Student: Which surface of the target does this binder cover?

Tutor: It covers one face of a helix in a heavy-metal-associated domain-containing protein, along with the loop leading into that helix and a neighbouring stretch from later in the chain. All the structures and outcomes we discuss are computed predictions, not experimental measurements.

Student: The target sequence is: MTTTLNIAGMHCTSCKALIEDACSDIAGVTSCTVDVAGGKAIVEHDGSVDAQTLIAGIGALGTYTATLV

The starting design, a 79-residue minibinder, is: SRPDRIVARLIRELQGILAQVDAAAPSNVGRLKELFSQAQNRLAEYKKQDAPPDLRYEFEIYFRLIKRKFERKARIAAQ

Modelled complex:
Amino acid sequence: MTTTLNIAGMHCTSCKALIEDACSDIAGVTSCTVDVAGGKAIVEHDGSVDAQTLIAGIGALGTYTATLV
Amino acid sequence: SRPDRIVARLIRELQGILAQVDAAAPSNVGRLKELFSQAQNRLAEYKKQDAPPDLRYEFEIYFRLIKRKFERKARIAAQ
Repeated sequence: MTTTLNIAGMHCTSCKALIEDACSDIAGVTSCTVDVAGGKAIVEHDGSVDAQTLIAGIGALGTYTATLV
Repeated sequence: SRPDRIVARLIRELQGILAQVDAAAPSNVGRLKELFSQAQNRLAEYKKQDAPPDLRYEFEIYFRLIKRKFERKARIAAQ
């Protein structure tokens, strides 16, 4: 299953790796791909993960704001 | 400037450490501890530098990423 998020606050290419790592650490997430230029994260998961959990996990990094596409 | 070049070098060294953390199995606890110690040494050198905010931000992101990956592999190894 796929959830797409808008990500505000991405200012450099290293942001991609940090967000992808944080997102993949959430239980039920199978992969996360960040498009820095597009300001999006594409999250693959097993259907057990709601959008609020994903948004909170990315927001906990402190500088990024995720919203549901 | 010299602080910019030093921090740029430290960033490249963290990128190398990150690749080695990614390659190390969680069971290789000694290697992971050595790699994290190497990253901490770069953090100590980084803290001495007065580099522009963009370079400081980039360094800190790579260090956070190494720390997160190290801690995750340590948790796996403890299971």

How do they meet?

Tutor: Through the binder's third helix. At one end, its Tyr57 lies against the target's Cys12 and Cys15. In the middle, binder Ile61, Tyr62 and Leu65 cover target Ser14, Ala17 and Leu18, while binder Arg64 reaches the backbone of target Leu61. At the other end, binder Arg68, Lys69 and Arg72 face an acidic patch formed by target Asp21 and Asp25.

Student: What happens when a candidate changes the binder's arginine 72 to tyrosine?

Tutor: The modelled interaction gets much weaker. Arg72 forms salt bridges with target Asp21 and Asp25, whereas the tyrosine version cannot be placed reliably. A bulky, neutral ring is probably a poor partner for those carboxylates.

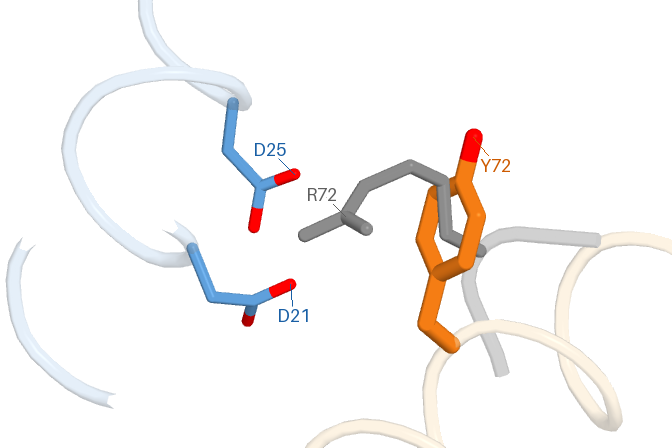
Arginine 72 to tyrosine near target Asp21 and Asp25, with the old side chain gray, the new one orange and target residues blue. In every panel, a dashed line is a polar contact in that particular model; some don't hold up in repeat predictions, and the text doesn't count them.

Student: And tyrosine 57 to glutamine?

Tutor: Predicted binding is about level, so the starting design stays. Tyr57 rests on target Cys12 and Cys15 and hydrogen-bonds to target Tyr64, while glutamine only grazes target Thr63. The contacts don't explain why that loss costs so little.

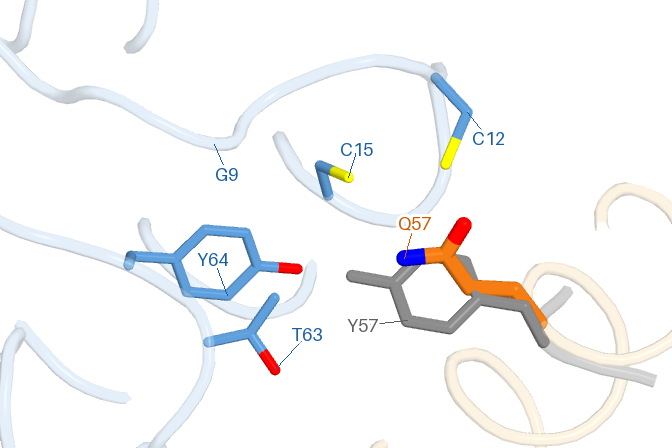
Tyrosine 57 to glutamine, with target Gly9, Cys12, Cys15, Thr63 and Tyr64.

Student: What about arginine 68 to methionine with arginine 75 to valine?

Tutor: That candidate comes out far behind in the prediction. Binder Arg68 pairs with target Asp21 and leans on Ala22, while binder Arg75 just brushes target Asp25. With both replaced, no dependable arrangement emerges. Lost positive charge is a plausible cause, though the substitutions aren't separated.

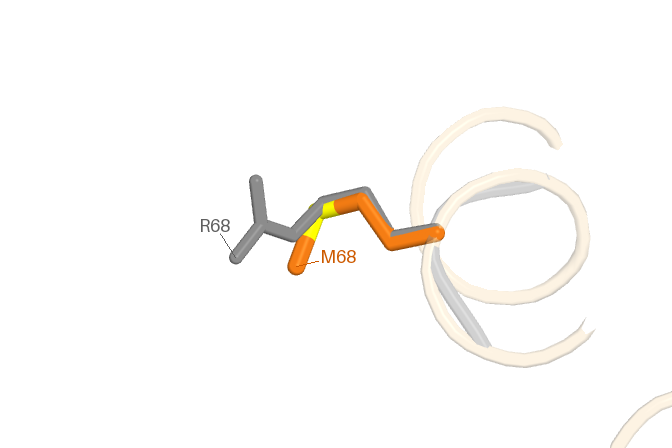
Arginine 68 to methionine, with the old binder laid onto the new pose and no target residues drawn.

Student: Suppose the only substitution is arginine 68 to valine.

Tutor: Predicted binding diminishes sharply, and the binder's placement becomes uncertain. Valine is short and uncharged, so it cannot replace the salt bridge to target Asp21. This suggests that Arg68 matters in its own right.

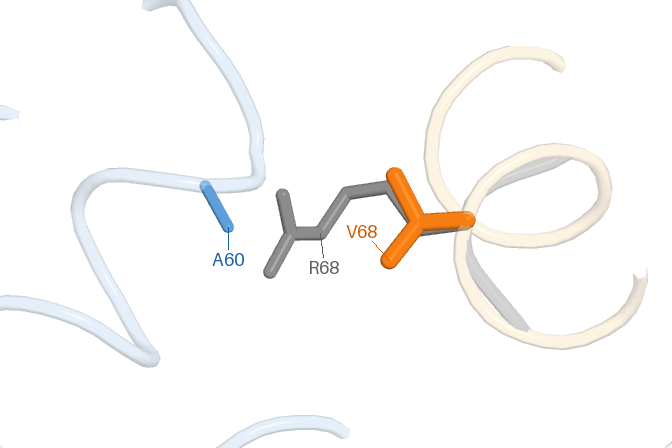
Arginine 68 to valine, with target Ala60 and the old binder laid onto the new pose.

Student: How does isoleucine 61 to asparagine fare alongside arginine 72 to asparagine?

Tutor: It comes out behind in the prediction. Asn61 keeps isoleucine's contacts with target Ser14 and Leu18 and adds hydrogen bonds to target Ser14 and Tyr64, and binder Arg64 gains contact with Leu18. Asn72, however, loses hold of the acidic patch, which may outweigh those gains.

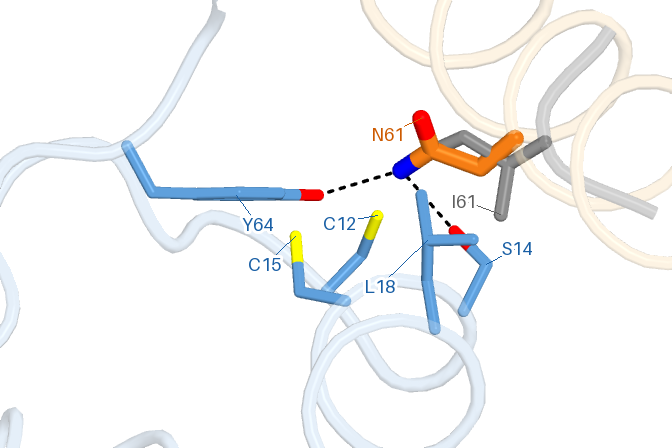
Isoleucine 61 to asparagine, with target Cys12, Ser14, Cys15, Leu18 and Tyr64.

Student: And isoleucine 61 to threonine with leucine 65 to serine?

Tutor: The modelled interaction gets far weaker. Ile61 and Leu65 together cover target Ser14, Ala17, Leu18 and Asp21, and their replacements yield no trustworthy complex. Smaller polar groups may leave the greasy Leu18 poorly covered, but neither substitution can be blamed alone.

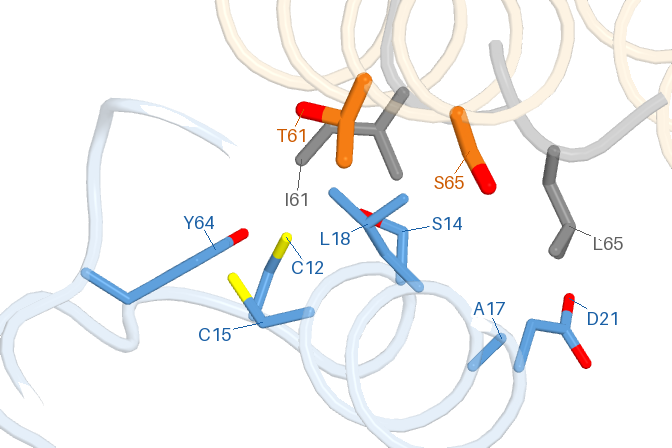
Isoleucine 61 to threonine and leucine 65 to serine, with target Cys12, Ser14, Cys15, Ala17, Leu18, Asp21 and Tyr64.

Student: What of glutamate 58 to isoleucine plus arginine 75 to tyrosine?

Tutor: The pair greatly diminishes predicted binding and leaves the docking unresolved. Beforehand, Glu58 only skims target Ser14, and Arg75 hardly reaches target Asp25, so these contacts don't account for so large a drop.

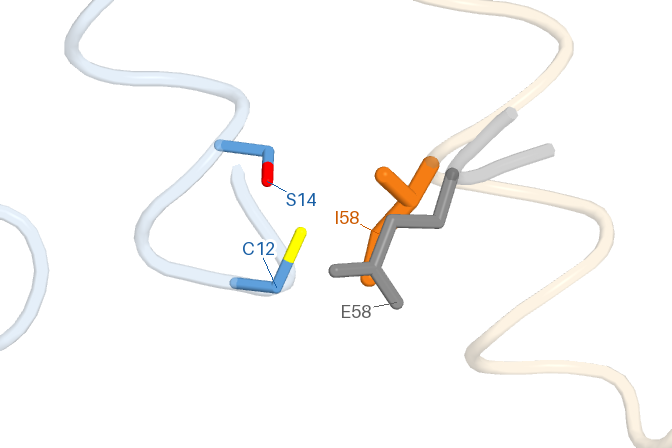
Glutamate 58 to isoleucine, with target Cys12 and Ser14.

Student: What about tyrosine 57 to glutamine with isoleucine 61 to alanine?

Tutor: This comes out ahead in the prediction and becomes the best design so far. Gln57 gives up the bond to target Tyr64, but hydrogen-bonds to the backbone of target Gly9 and His11 and nestles against His11, Cys12 and Cys15. Ala61 touches target Ser14 but not Leu18, which binder Arg64 now meets. Binder Glu58 gains contact with target Cys12 and a backbone hydrogen bond to Ser14, while binder Lys69 stops resting on target Asp21. Since glutamine alone makes little difference, the smaller alanine probably lets this end of the helix settle against the loop.

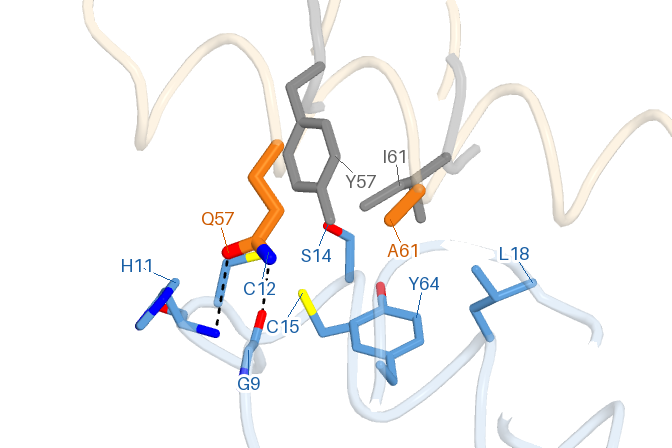
Tyrosine 57 to glutamine and isoleucine 61 to alanine, with target Gly9, His11, Cys12, Ser14, Cys15, Leu18 and Tyr64.

Student: With both carried forward, what does alanine 61 to tyrosine do?

Tutor: It makes the modelled interaction much weaker. Alanine sits against target Ser14, whereas with tyrosine the binder has no well-defined position. The ring is likely too large for the gap between the helices.

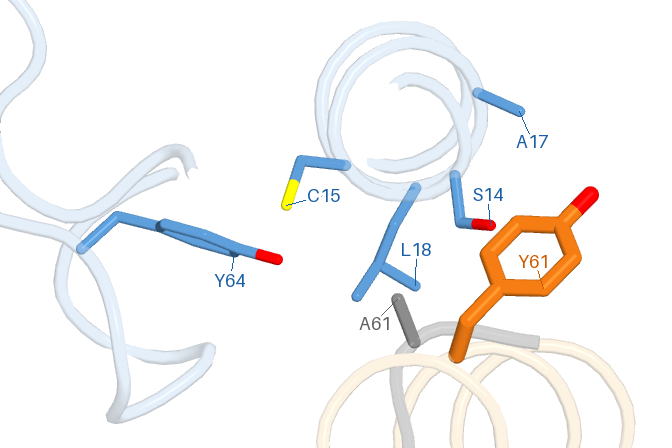
Alanine 61 to tyrosine, with target Ser14, Cys15, Ala17, Leu18 and Tyr64.

Student: And glutamate 58 to aspartate with arginine 64 to proline?

Tutor: That falls far behind in the prediction. Asp58 hydrogen-bonds to target Ser14 but lacks glutamate's backbone bond there and its contact with Cys12. Pro64 still touches target Leu18 but loses the bond to the backbone of target Leu61. Proline tends to disrupt helices, making it a suspect, though its effect isn't isolated.

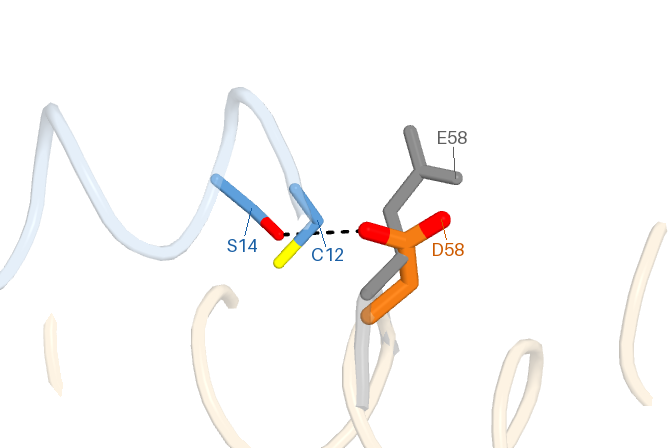
Glutamate 58 to aspartate, with target Cys12 and Ser14.

Student: How about glutamine 57 to isoleucine with alanine 61 to valine?

Tutor: Together they are predicted to diminish binding. Val61 reaches target Leu18 as well as Ser14, but Ile57 has no lasting contact, and binder Glu58 loses its backbone bond to Ser14. Isoleucine's side chain cannot hydrogen-bond to the loop, and valine may hold the helix farther out.

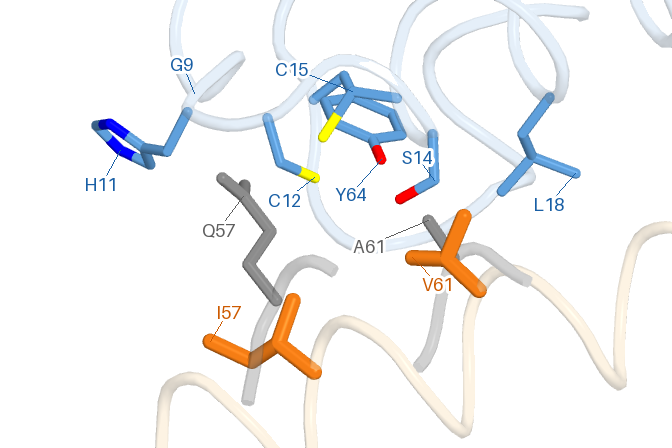
Glutamine 57 to isoleucine and alanine 61 to valine, with target Gly9, His11, Cys12, Ser14, Cys15, Leu18 and Tyr64.

Student: What does arginine 64 to threonine do?

Tutor: The modelled interaction gets stronger, so Thr64 joins the best design so far. It keeps the contact with target Leu18 and gives up arginine's hydrogen bond to the backbone of target Leu61. The contacts alone don't explain the gain, though an uncharged side chain may suit this hydrophobic spot better.

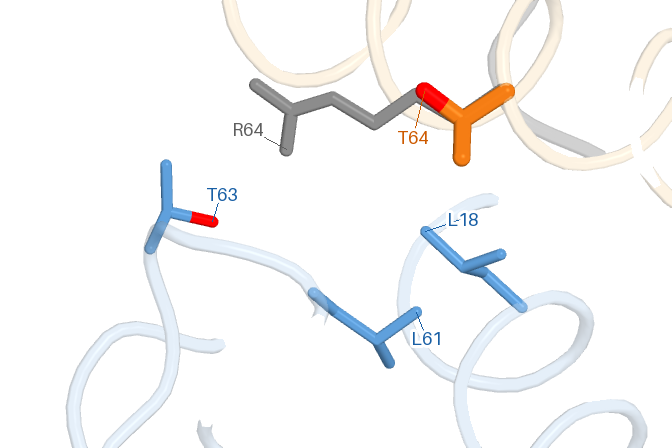
Arginine 64 to threonine, with target Leu18, Leu61 and Thr63.

Student: And aspartate 54 to arginine with arginine 72 to histidine?

Tutor: The prediction puts that candidate far behind. Either residue at binder position 54 only grazes target His11, but His72 loses the salt bridges to target Asp21 and Asp25. The shorter, mostly neutral histidine seems the likelier cause.

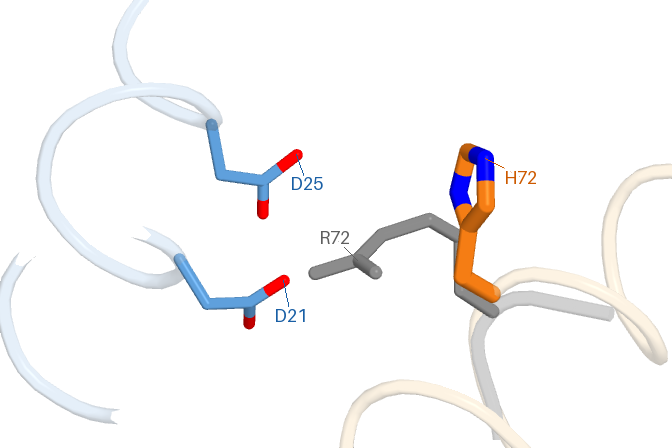
Arginine 72 to histidine, with target Asp21 and Asp25.

Student: What about proline 52 to asparagine with glutamine 57 to glutamate?

Tutor: Expected binding diminishes steeply. Position 52, in a binder loop, has no persistent target contact either way. Glu57 stays against the target's loop and hydrogen-bonds to His11, but loses glutamine's bond to the Gly9 backbone. Glutamate lacks the amide's hydrogen-bond donor, and removing proline may loosen the binder, so either could contribute.

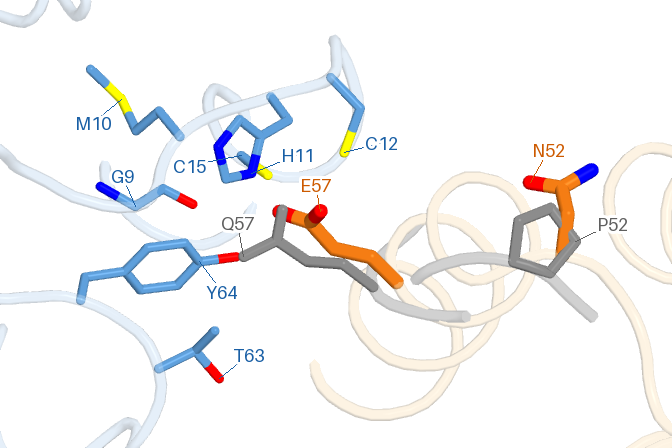
Glutamine 57 to glutamate and proline 52 to asparagine, with target Gly9, Met10, His11, Cys12, Cys15, Thr63 and Tyr64.

Student: Suppose alanine 61 to tyrosine comes with lysine 69 to tyrosine.

Tutor: The modelled interaction gets far weaker, with no credible placement. Beforehand, Ala61 meets target Ser14 and Lys69 scarcely reaches target Asp21. Tyrosine at 61 causes a large drop by itself, so this says little about position 69.

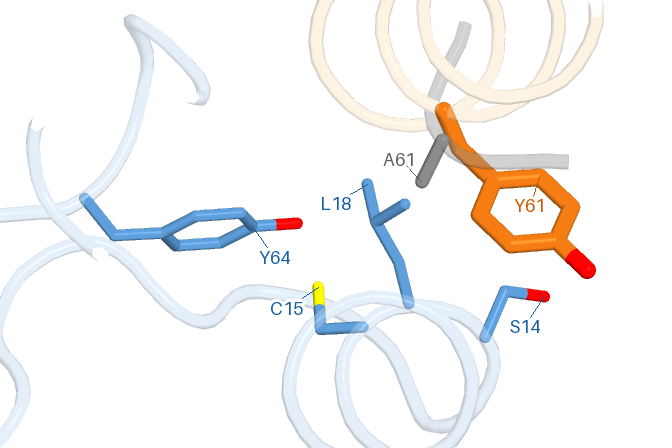
Alanine 61 to tyrosine, with target Ser14, Cys15, Leu18 and Tyr64.

Student: And alanine 61 to arginine?

Tutor: It lands far behind in the prediction. Arg61 adds a hydrogen bond to target Ser14 and contacts with Cys15 and Leu18, but binder Gln57 loses its hold on target Gly9, His11 and Cys15. A large residue here apparently makes its own contacts at its neighbour's expense.

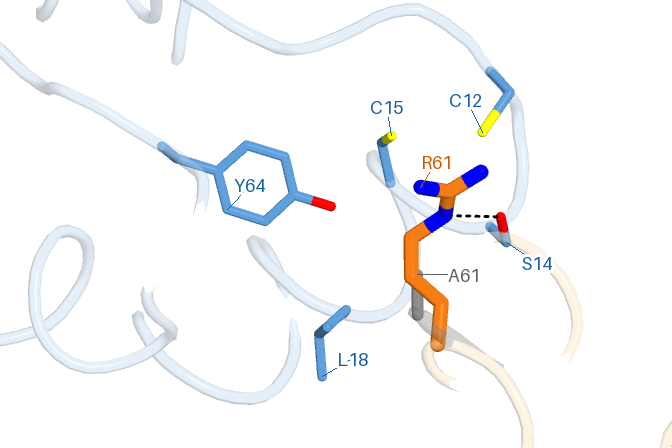
Alanine 61 to arginine, with target Cys12, Ser14, Cys15, Leu18 and Tyr64.

Student: How does leucine 65 to valine fare with arginine 72 to lysine?

Tutor: Predicted binding diminishes greatly. Yet Val65 still touches target Ala17, Leu18 and Asp21, Lys72 keeps the salt bridges and rests on target Asp25, and binder Lys69 regains contact with Asp21. The contacts leave this unexplained, although shorter side chains may fit the same partners less well.

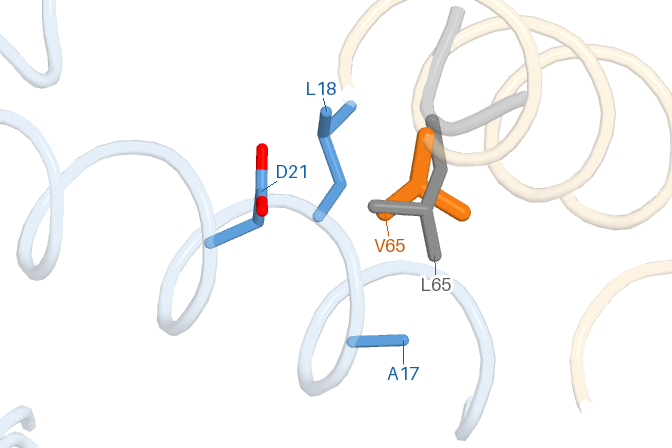
Leucine 65 to valine, with target Ala17, Leu18 and Asp21.

Student: What about tyrosine 62 to methionine with threonine 64 to leucine?

Tutor: They are predicted to boost binding, and both are kept. Like their predecessors, Met62 lies against target Ser14 and Leu64 against target Leu18, while binder Glu58 gains packing and a further hydrogen bond with Ser14. Leucine may match Leu18 better, and flexible methionine may make room for Glu58, but the credit can't be divided.

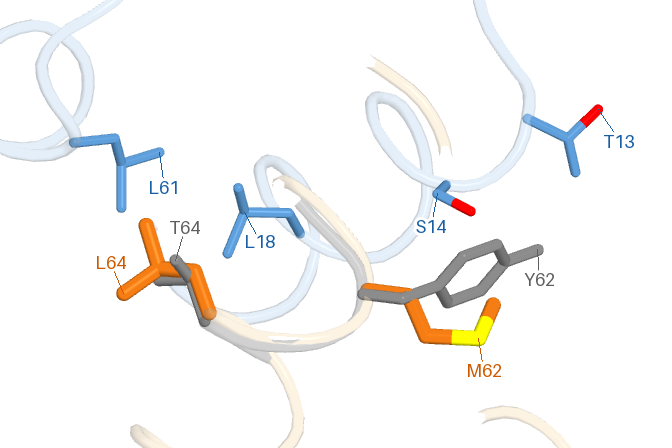
Threonine 64 to leucine and tyrosine 62 to methionine, with target Thr13, Ser14, Leu18 and Leu61.

Student: Which design is best overall?

Tutor: That last candidate, which comes out far ahead of the start in the prediction and has a confidently modelled interface. It carries Gln57, Ala61, Met62 and Leu64, and its sequence is: SRPDRIVARLIRELQGILAQVDAAAPSNVGRLKELFSQAQNRLAEYKKQDAPPDLRQEFEAMFLLIKRKFERKARIAAQ

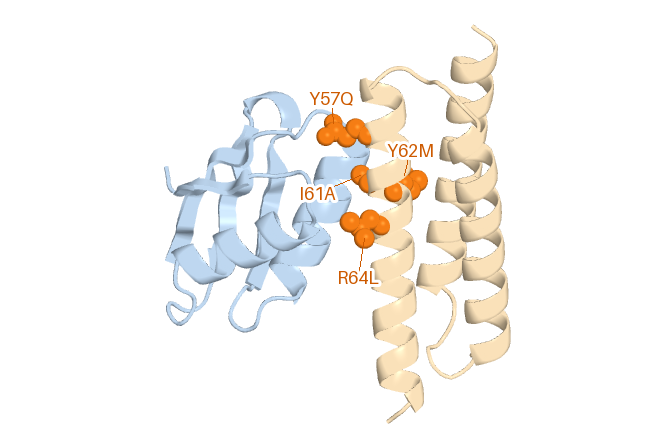
The whole final complex, with the target pale blue, the binder pale orange and side chains that differ from the start as orange spheres.

Student: So what does this target want from a binder?

Tutor: The predictions favor a helix whose chemistry changes along its length. At the target's loop, they favor Gln57, whose amide bonds to the backbone of target Gly9 and His11, paired with a small alanine at binder position 61. Nearby, binder Glu58 and Met62 sit against target Ser14. In the middle, hydrophobic leucines at binder positions 64 and 65 cover target Leu18. At the far end, the binder's long, positive Arg68 and Arg72 pair with target Asp21 and Asp25.

They disfavor bulk at binder position 61 and neutral replacements for those arginines. Candidates with proline at 64, isoleucine or glutamate at 57, a smaller residue at 65 or even lysine at 72 also fall behind, although each of those warnings rests on paired substitutions.